Q: A phenylalanine juts from a helix of the target, a bacterial HepT-like domain-containing protein, with histidines to one side and an acidic patch to the other. A 65-residue helical minibinder is modelled against this site.

The target sequence is: MRNKAISQIRFEIQQIEQLFETYSGLLERVRRETPGMIEITAIASVMHSFYNGLENIFRSIAREIDADIPTGDRWHRDILTKMTESTDFRDPILSHETFLRLTEYLAFRHFYRHSYSFILEWDELEKLVIPLPEVWEQVKHELHAFLDTLIIGTP

The starting binder is: DDDDDEDELYAYYLEALRAVKRANDKEEFKRLYKEAKAEGMGDELWYLFLFFRTNFGLSIEEFLQ

Structure prediction before any mutation:
Amino acid sequence: MRNKAISQIRFEIQQIEQLFETYSGLLERVRRETPGMIEITAIASVMHSFYNGLENIFRSIAREIDADIPTGDRWHRDILTKMTESTDFRDPILSHETFLRLTEYLAFRHFYRHSYSFILEWDELEKLVIPLPEVWEQVKHELHAFLDTLIIGTP
Amino acid sequence: DDDDDEDELYAYYLEALRAVKRANDKEEFKRLYKEAKAEGMGDELWYLFLFFRTNFGLSIEEFLQ
């Protein structure tokens, strides 16, 4: 249970790290230059993959640590919220600040799901793209702190 | 079946919110939000309004009040 959760969390962190390494040049460039449509599409995909990777981590925690996975119509929102709460098995993982920042990327995930039917616009995405590397560093720090509690808590 | 109706409603509010963004009309954004709430806003529309609120300097906490 704990060892399986640790391995799954580490794997997903590594996958997200690779995502940011692959697109680091693009993410840096858009701080200085407005992207074209092909680049906007790639960036939208990065943000979508980022949130999906985080959600896989949260599902692994809910399944392997809490033994309680949200299943209702609002499960995307419920699983993120669950990471800010104590359970019988663990303390909160995400700070309130991180939760608020990730909720914006969850909102984007829902927007992205509809994107095949409309054109993405940079002025709508820029507010999420520019801080994205910092948001990842913040949530990664809190995930590593959680991993430390799982490892140190093992006799 | 019901997903098609939700897609049409989503498209309506997306177009409206983009027009409001272009007009920089914070009060019309708030009016649209109240309208959607009165009509029984689902999670997809709630996320859409949340996404567009940043164009008007509304914090996520202030917006949710």

How do they meet?

A: The binder's third helix lies across that residue, target Phe111, while its first helix reaches the acidic patch of Glu121, Asp123 and Glu124. Every structure and binding outcome here is computed, and none is measured. Residues we mention up to number 65 are the binder's, and higher numbers are the target's. Each design is built on, and compared with, the best so far, called the incumbent.

Q: Binder Lys21 forms salt bridges with that patch, and Phe51 rests against target Phe108, Phe111 and Glu124. What do p.Lys21Glu and p.Phe51Leu do?

A: The design ranks far worse, and the model cannot place it reliably. Glutamate probably repels the patch, and leucine may fill less of the aromatic surface, but the two effects cannot be separated.

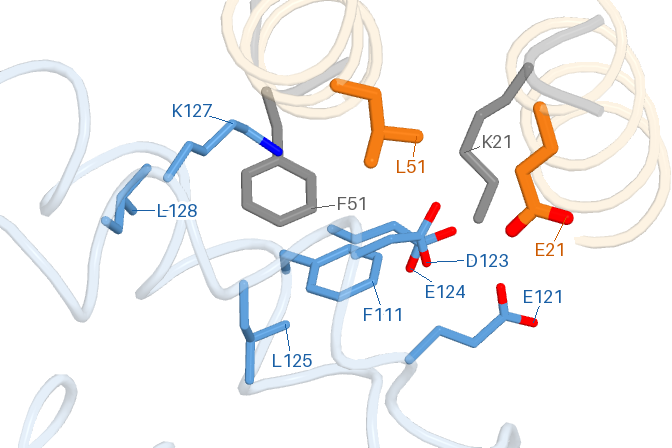
The swaps p.Lys21Glu and p.Phe51Leu are overlaid on the incumbent's pose near target Phe111, Glu121, Asp123 and Glu124, with old side chains gray, new ones orange and target residues blue. These views use one predicted model apiece and draw its polar contacts as dashes; the text goes by what most predictions agree on, which may be fewer bonds.

Q: What about p.Leu50Met and p.Phe52Tyr, where leucine touches target Ala107 and phenylalanine touches Glu124?

A: The pair underperforms in silico. Tyr52 adds contact with Phe111 and a hydrogen bond to Glu124, but Met50 only grazes Ala107, and Lys21 stops packing against Asp123. The lost fit may outweigh the gains.

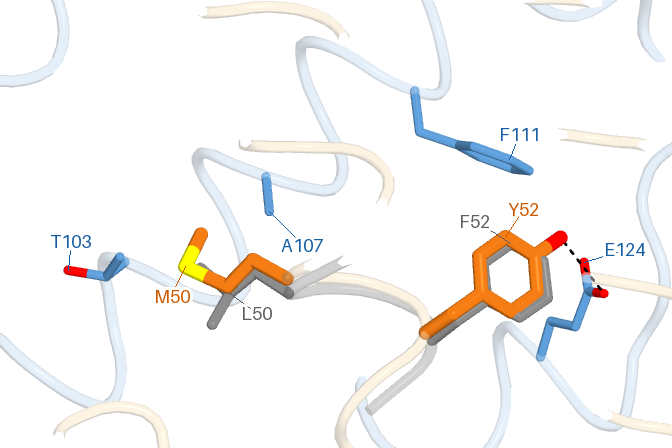
Here p.Leu50Met and p.Phe52Tyr appear with target Ala107, Phe111 and Glu124.

Q: Ile60, in the fourth helix, lies on target Leu100 and Thr103. How does p.Ile60Pro fare with p.Lys21Ala at the acidic patch?

A: They are predicted to weaken binding greatly. Ala21 loses the salt bridges, and Pro60 keeps only Leu100. The missing charge is a plausible cause, and proline may also disturb its helix.

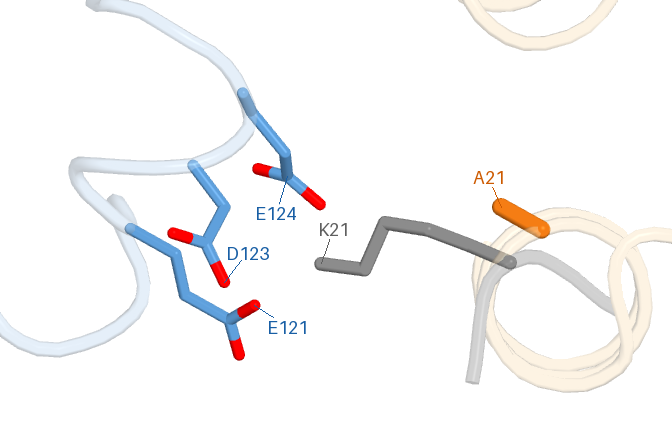
The swap p.Lys21Ala is shown with target Glu121, Asp123 and Glu124.

Q: Tyr47 covers target Leu106, Ala107 and His110. What if p.Tyr47Gln accompanies p.Phe52Tyr, beside Glu124?

A: That design ranks worse. Gln47 lets go of Leu106, and binder Asp43 loses its salt bridge to Arg74. Tyr52 makes the same additions as before, which apparently cannot offset the thinner hydrophobic cover.

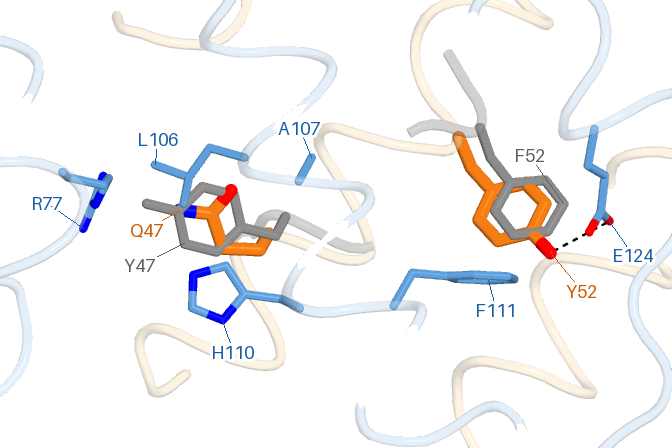
Target Leu106, His110, Phe111 and Glu124 are drawn around p.Tyr47Gln and p.Phe52Tyr.

Q: And p.Tyr47Trp on that same surface, with p.Leu14Met, whose leucine meets target Phe118 from the first helix?

A: By the model, this design is far less likely to bind. No dependable pose emerges, so contacts cannot explain it, though tryptophan may be too bulky here.

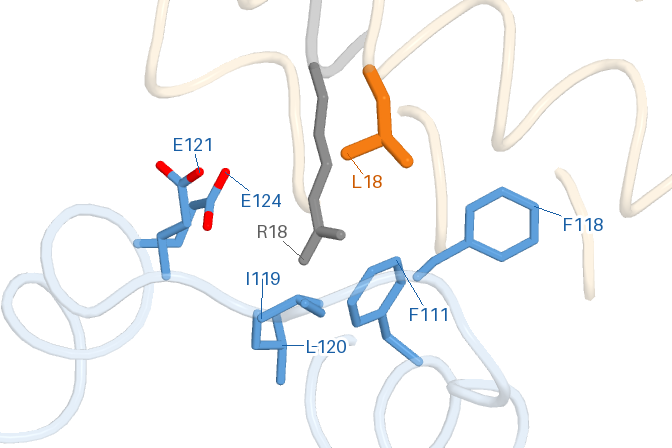
The swap p.Tyr47Trp is overlaid on the incumbent's pose near target Leu106, Ala107 and His110.

Q: Arg18 pairs with target Glu121 and Glu124 and hydrogen-bonds to the Ile119 backbone, while Leu48 touches Phe111. What follows from p.Arg18Leu and p.Leu48Tyr?

A: They are predicted to be severely damaging. Tyr48 still meets Phe111, but Leu18 makes no lasting contact, and binder Glu44 loses its salt bridge to Arg113. Leucine offers neither arginine's charge nor its side-chain hydrogen bonds, which likely contributes.

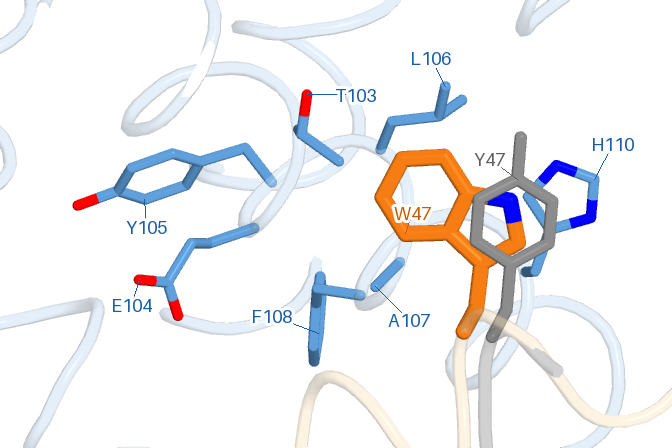
Here p.Arg18Leu appears with target Ile119, Glu121 and Glu124.

Q: Besides that salt bridge, Glu44 hydrogen-bonds to target His110 and His114, and Tyr10 leans on His114. What about p.Tyr10His with p.Glu44Ala?

A: The design ranks worse. His10 stays against His114, but Ala44 gives up the glutamate's interactions, and Leu14 slips off Phe118. Losing that polar network seems the likelier cost.

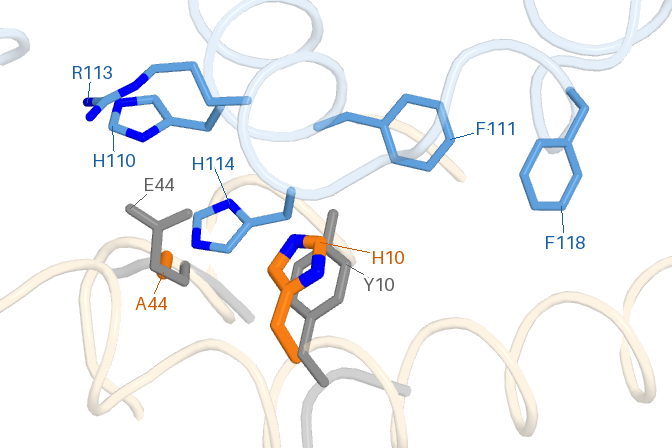
Target His110, Arg113 and His114 are drawn with p.Tyr10His and p.Glu44Ala.

Q: Take p.Tyr10Phe and p.Arg18Tyr, at the His114 and acidic patch contacts, plus p.Arg53Glu and p.Glu61Asp. Arg53 pairs with target Glu104, and Glu61 touches Leu100. What happens?

A: Predicted binding is much weaker, with no trustworthy placement. Removing two positive charges that face target glutamates could explain it, although no swap is isolated.

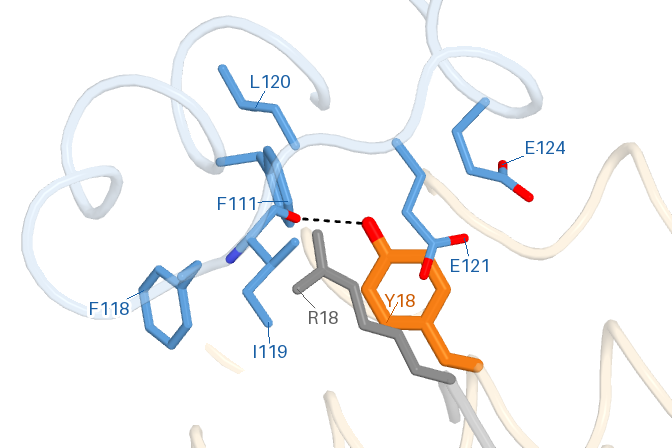
The swap p.Arg18Tyr is shown with target Ile119, Glu121 and Glu124.

Q: Neither Asp1, in the opening loop, nor Asp7, in the first helix, holds a target contact. What do p.Asp1Pro and p.Asp7Glu do?

A: This design ranks better and becomes the incumbent, carrying both swaps forward. Glu7 hydrogen-bonds to target Tyr116, Ile60 gains contact with Glu104, and Pro1 stays clear of the target. Glutamate's extra reach may help, but the proline could contribute too.

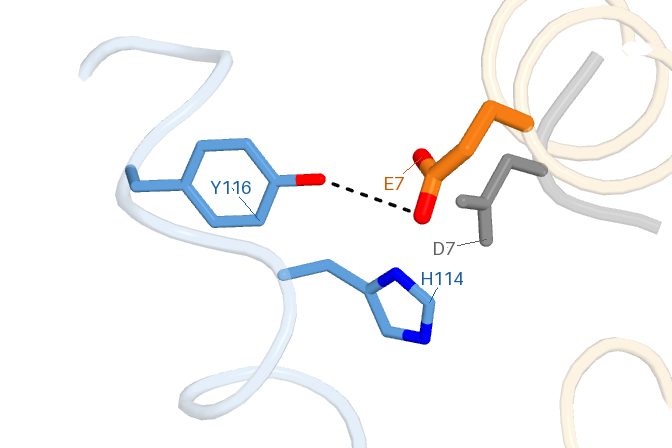
Here p.Asp7Glu appears with target His114 and Tyr116.

Q: What of p.Asp3Pro, p.Asp43Glu, p.Tyr47Met and p.Arg53Gln? Loop residue Asp3 has no partner, Asp43 pairs with target Arg74 and Arg77, Tyr47 covers Leu106, Ala107 and His110, and Arg53 pairs with Glu104.

A: The combination is predicted to be advantageous, and all four enter the incumbent. Glu43 keeps the Arg77 salt bridge and rests against Arg74, while Met47 lies among Arg77, Leu106 and His110. Pro3 and Gln53 hold no contacts, and Glu7 loses its hydrogen bond, but Phe51 gains Ala107 and Thr54 gains Glu104. Flexible methionine may let the third helix settle closer, though the credit belongs to the group.

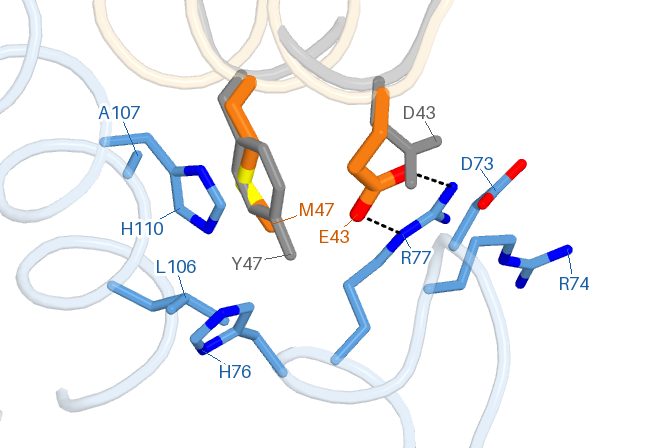
Target Arg74, Arg77, Leu106 and His110 are drawn with p.Asp43Glu and p.Tyr47Met.

Q: Now Lys21 holds target Asp123, Leu50 meets Thr103 and Ala107, loop residue Gly57 grazes Lys127, and Glu61 hydrogen-bonds to His96. How do p.Lys21Glu, p.Leu50Met, p.Gly57Phe and p.Glu61Val fare?

A: They underperform badly in silico, leaving the pose uncertain. Repulsion between Glu21 and the acidic patch is again a suspect, and the loop may need glycine's flexibility.

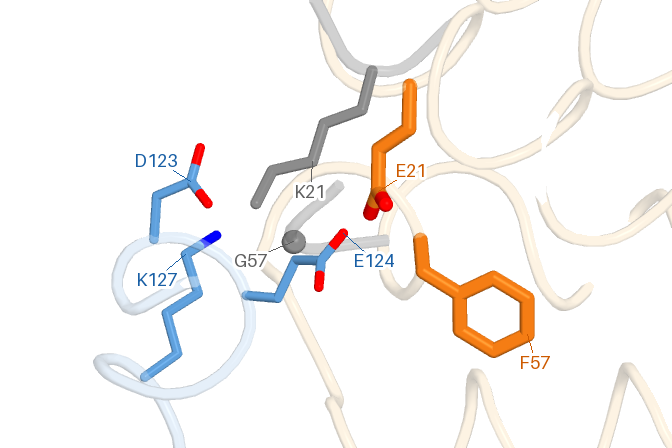
The swaps p.Lys21Glu and p.Gly57Phe are overlaid on the incumbent's pose near target Asp123, Glu124 and Lys127.

Q: What about p.Lys30Tyr, off the interface in the second helix, with p.Glu44Asp, where glutamate links target His110, Arg113 and His114?

A: The model finds it less likely to bind. Tyr30 has no partner, and Asp44 keeps Arg113 and His114 but loses His110. Aspartate, one carbon shorter, probably cannot span the same distance despite its matching charge.

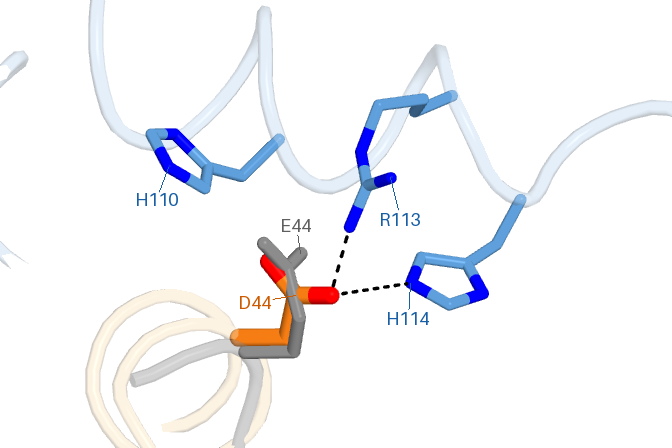
Here p.Glu44Asp appears with target His110, Arg113 and His114.

Q: Ala16, in the first helix, and the terminal Gln65 have no regular target partners. What comes of p.Ala16Arg and p.Gln65Asn?

A: The design ranks worse. Neither new residue engages the target, while Ile60 loses Thr103 and Glu61 gains packing against His96. These shifts do not clearly explain the result.

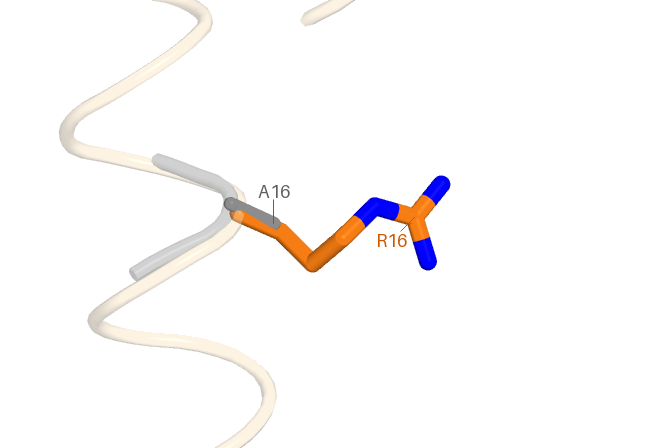
The swap p.Ala16Arg is shown with no target residue near enough to draw.

Q: Consider p.Glu7Lys, p.Lys21Ala, p.Met47Tyr and p.Ile60Val. Glu7 brushes target Tyr116, Lys21 holds Asp123, Met47 meets Arg77, Leu106 and His110, and Ile60 meets Thr103 and Glu104. What is the result?

A: The set is predicted to weaken binding. Tyr47 and Val60 keep those partners, and tyrosine adds Ala107, but Lys7 and Ala21 hold nothing, and Glu61 loses its His96 hydrogen bond. Losing the Asp123 salt bridge is a plausible part of the cost.

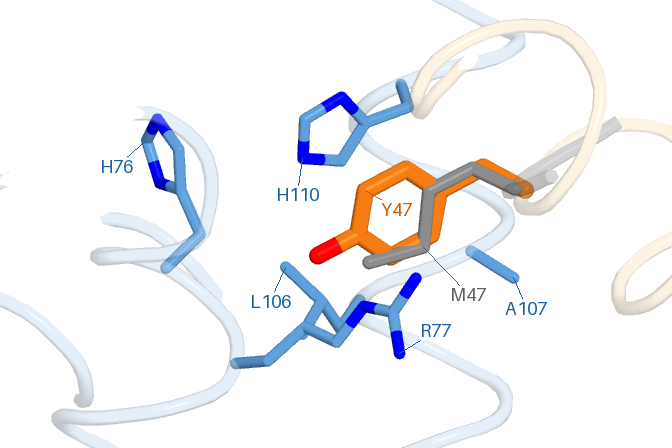
Target Arg77, Leu106, Ala107 and His110 are drawn around p.Met47Tyr.

Q: Starting from those same contacts at 47 and 60, what if p.Met47Tyr comes with p.Ile60Lys?

A: It underperforms the incumbent in silico. Tyr47 trades target Arg77 for Ala107, while Lys60 leaves Thr103, touches Leu100 and forms a salt bridge with Glu104. An exposed charge pair may not repay the altered packing, though either swap could be responsible.

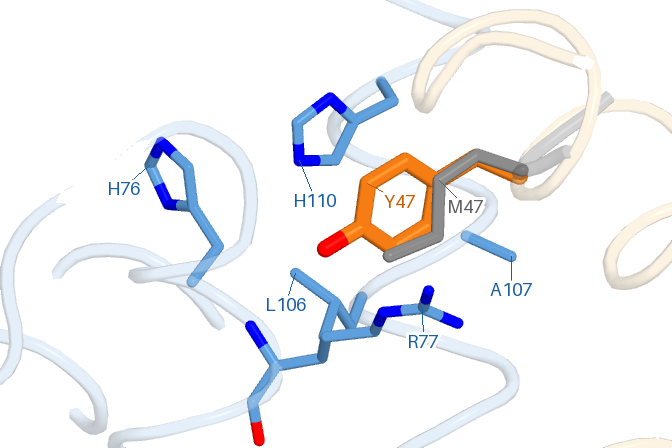
Here p.Met47Tyr appears with target Arg77, Leu106, Ala107 and His110.

Q: How about p.Glu7Asp, p.Arg18Glu, p.Glu44Leu and p.Leu50Met? The old residues meet, respectively, the target's Tyr116, its acidic patch, its histidines and Arg113, and its Thr103 and Ala107.

A: This ranks far worse, and no convincing complex forms in the model. Glu18 would face like charges, and Leu44 cannot make glutamate's hydrogen bonds, so two polar anchors probably fail together.

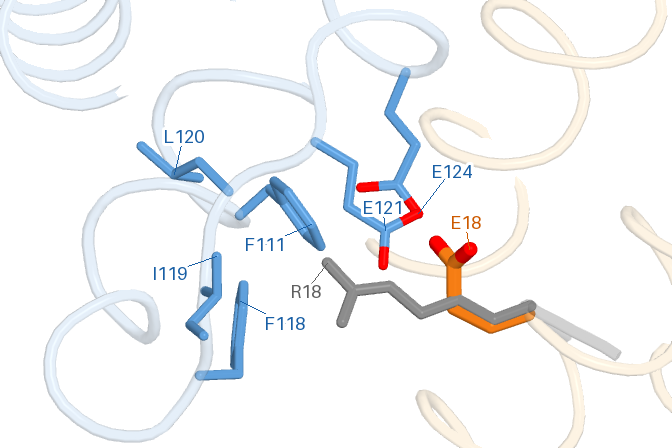
The swap p.Arg18Glu is overlaid on the incumbent's pose near target Ile119, Glu121 and Glu124.

Q: Thr54 hydrogen-bonds to target Glu104, which Ile60 also touches. What do p.Thr54Ile and p.Ile60Asp do alongside p.Glu7Arg, near Tyr116, and p.Lys21Pro, at the Asp123 contact?

A: Together they are predicted to be highly damaging. Ile54 gains target Lys127 and Leu128, but Asp60 puts negative charge beside Glu104, and Arg7 and Pro21 lack partners. The salt bridges from Arg18 to Glu121 and from Glu44 to Arg113 also go. Repulsion and a proline-distorted first helix are likely contributors.

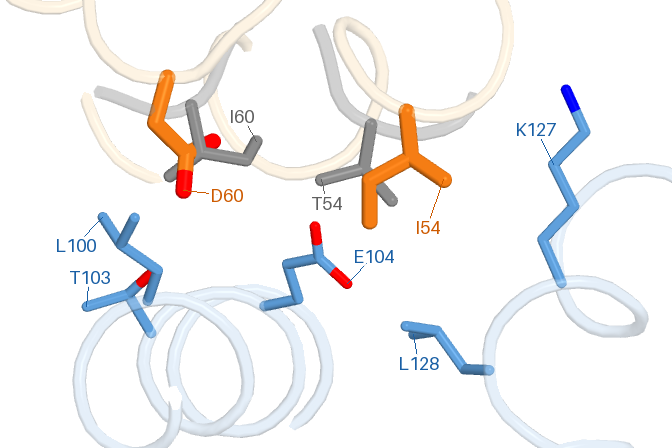
Target Leu100, Glu104, Lys127 and Leu128 are drawn with p.Thr54Ile and p.Ile60Asp.

Q: Leu50 sits on target Thr103 and Ala107, and Glu61 reaches His96 and Leu100. What about p.Leu50Tyr and p.Glu61Val?

A: Binding is less likely, by the model. Tyr50 adds Glu104 and binder Arg22 pairs with Glu121, but Val61 disengages and Ile60 loses Thr103 and Glu104. The larger ring may displace the fourth helix just as valine removes a hydrogen bond holding it.

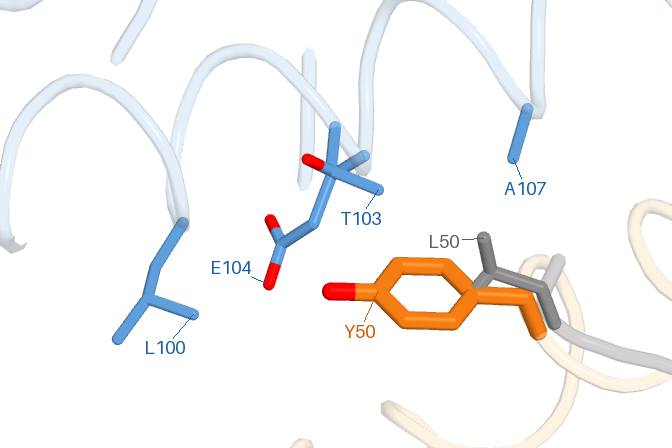
Here p.Leu50Tyr appears with target Thr103, Glu104 and Ala107.

Q: What happens with p.Glu7Lys, p.Lys21Glu, p.Glu43Asp and p.Glu44Ser? In order, the old residues meet target Tyr116, Asp123, Arg74 and Arg77, and the histidines around Arg113.

A: The design ranks far worse and has no reliable pose. Glu21 presumably repels the acidic patch, and serine is probably too short to replace Glu44.

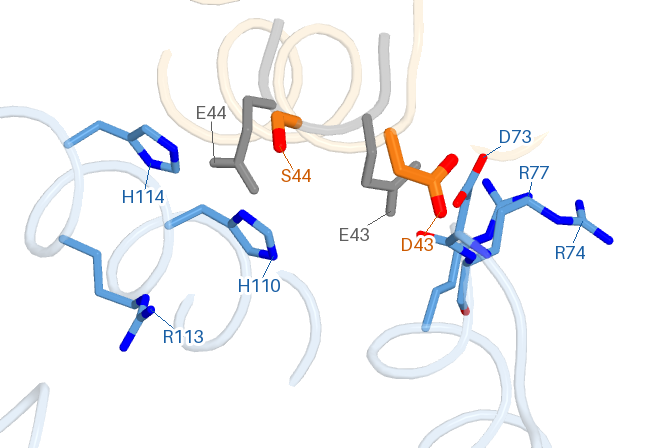
The swaps p.Glu43Asp and p.Glu44Ser are shown with target Arg74, Arg77, His110, Arg113 and His114.

Q: Which design is best overall?

A: It is the incumbent carrying p.Asp1Pro, p.Asp3Pro, p.Asp7Glu, p.Asp43Glu, p.Tyr47Met and p.Arg53Gln. It ranks far better than the start, and its interface is predicted with confidence.

Its sequence is: PDPDDEEELYAYYLEALRAVKRANDKEEFKRLYKEAKAEGMGEELWMLFLFFQTNFGLSIEEFLQ

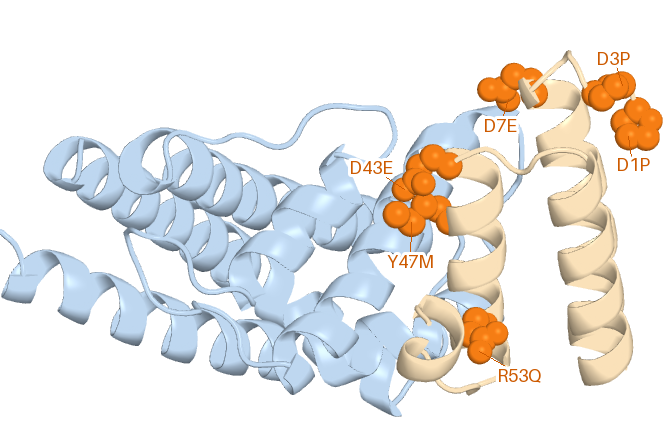
The whole final complex shows the target in pale blue and the binder in pale orange, with side chains that differ from the start as orange spheres.

Q: So what does this target want from a binder?

A: The predictions favor a hydrophobic center bordered by matched charges. On the binder, Leu14, Leu48 and Phe51 surround target Phe111, while Met47, Leu50 and Ile60 lay moderately sized nonpolar side chains along the same target helix. Positions 18 and 21 call for long, positive side chains facing the acidic patch. Position 44 suits glutamate, which reaches His110, Arg113 and His114, and position 43 suits an acid facing Arg77. Thr54 and Glu61 add hydrogen bonds to Glu104 and His96.

The predictions disfavor designs that remove or reverse the charge at 18 or 21, shorten 44, put bulky rings at 47 or 50, or place a charge or proline at 60. Because the swaps come in groups, each of these preferences is an inference. Across the designs, a new contact seldom seems to make up for losing an established one.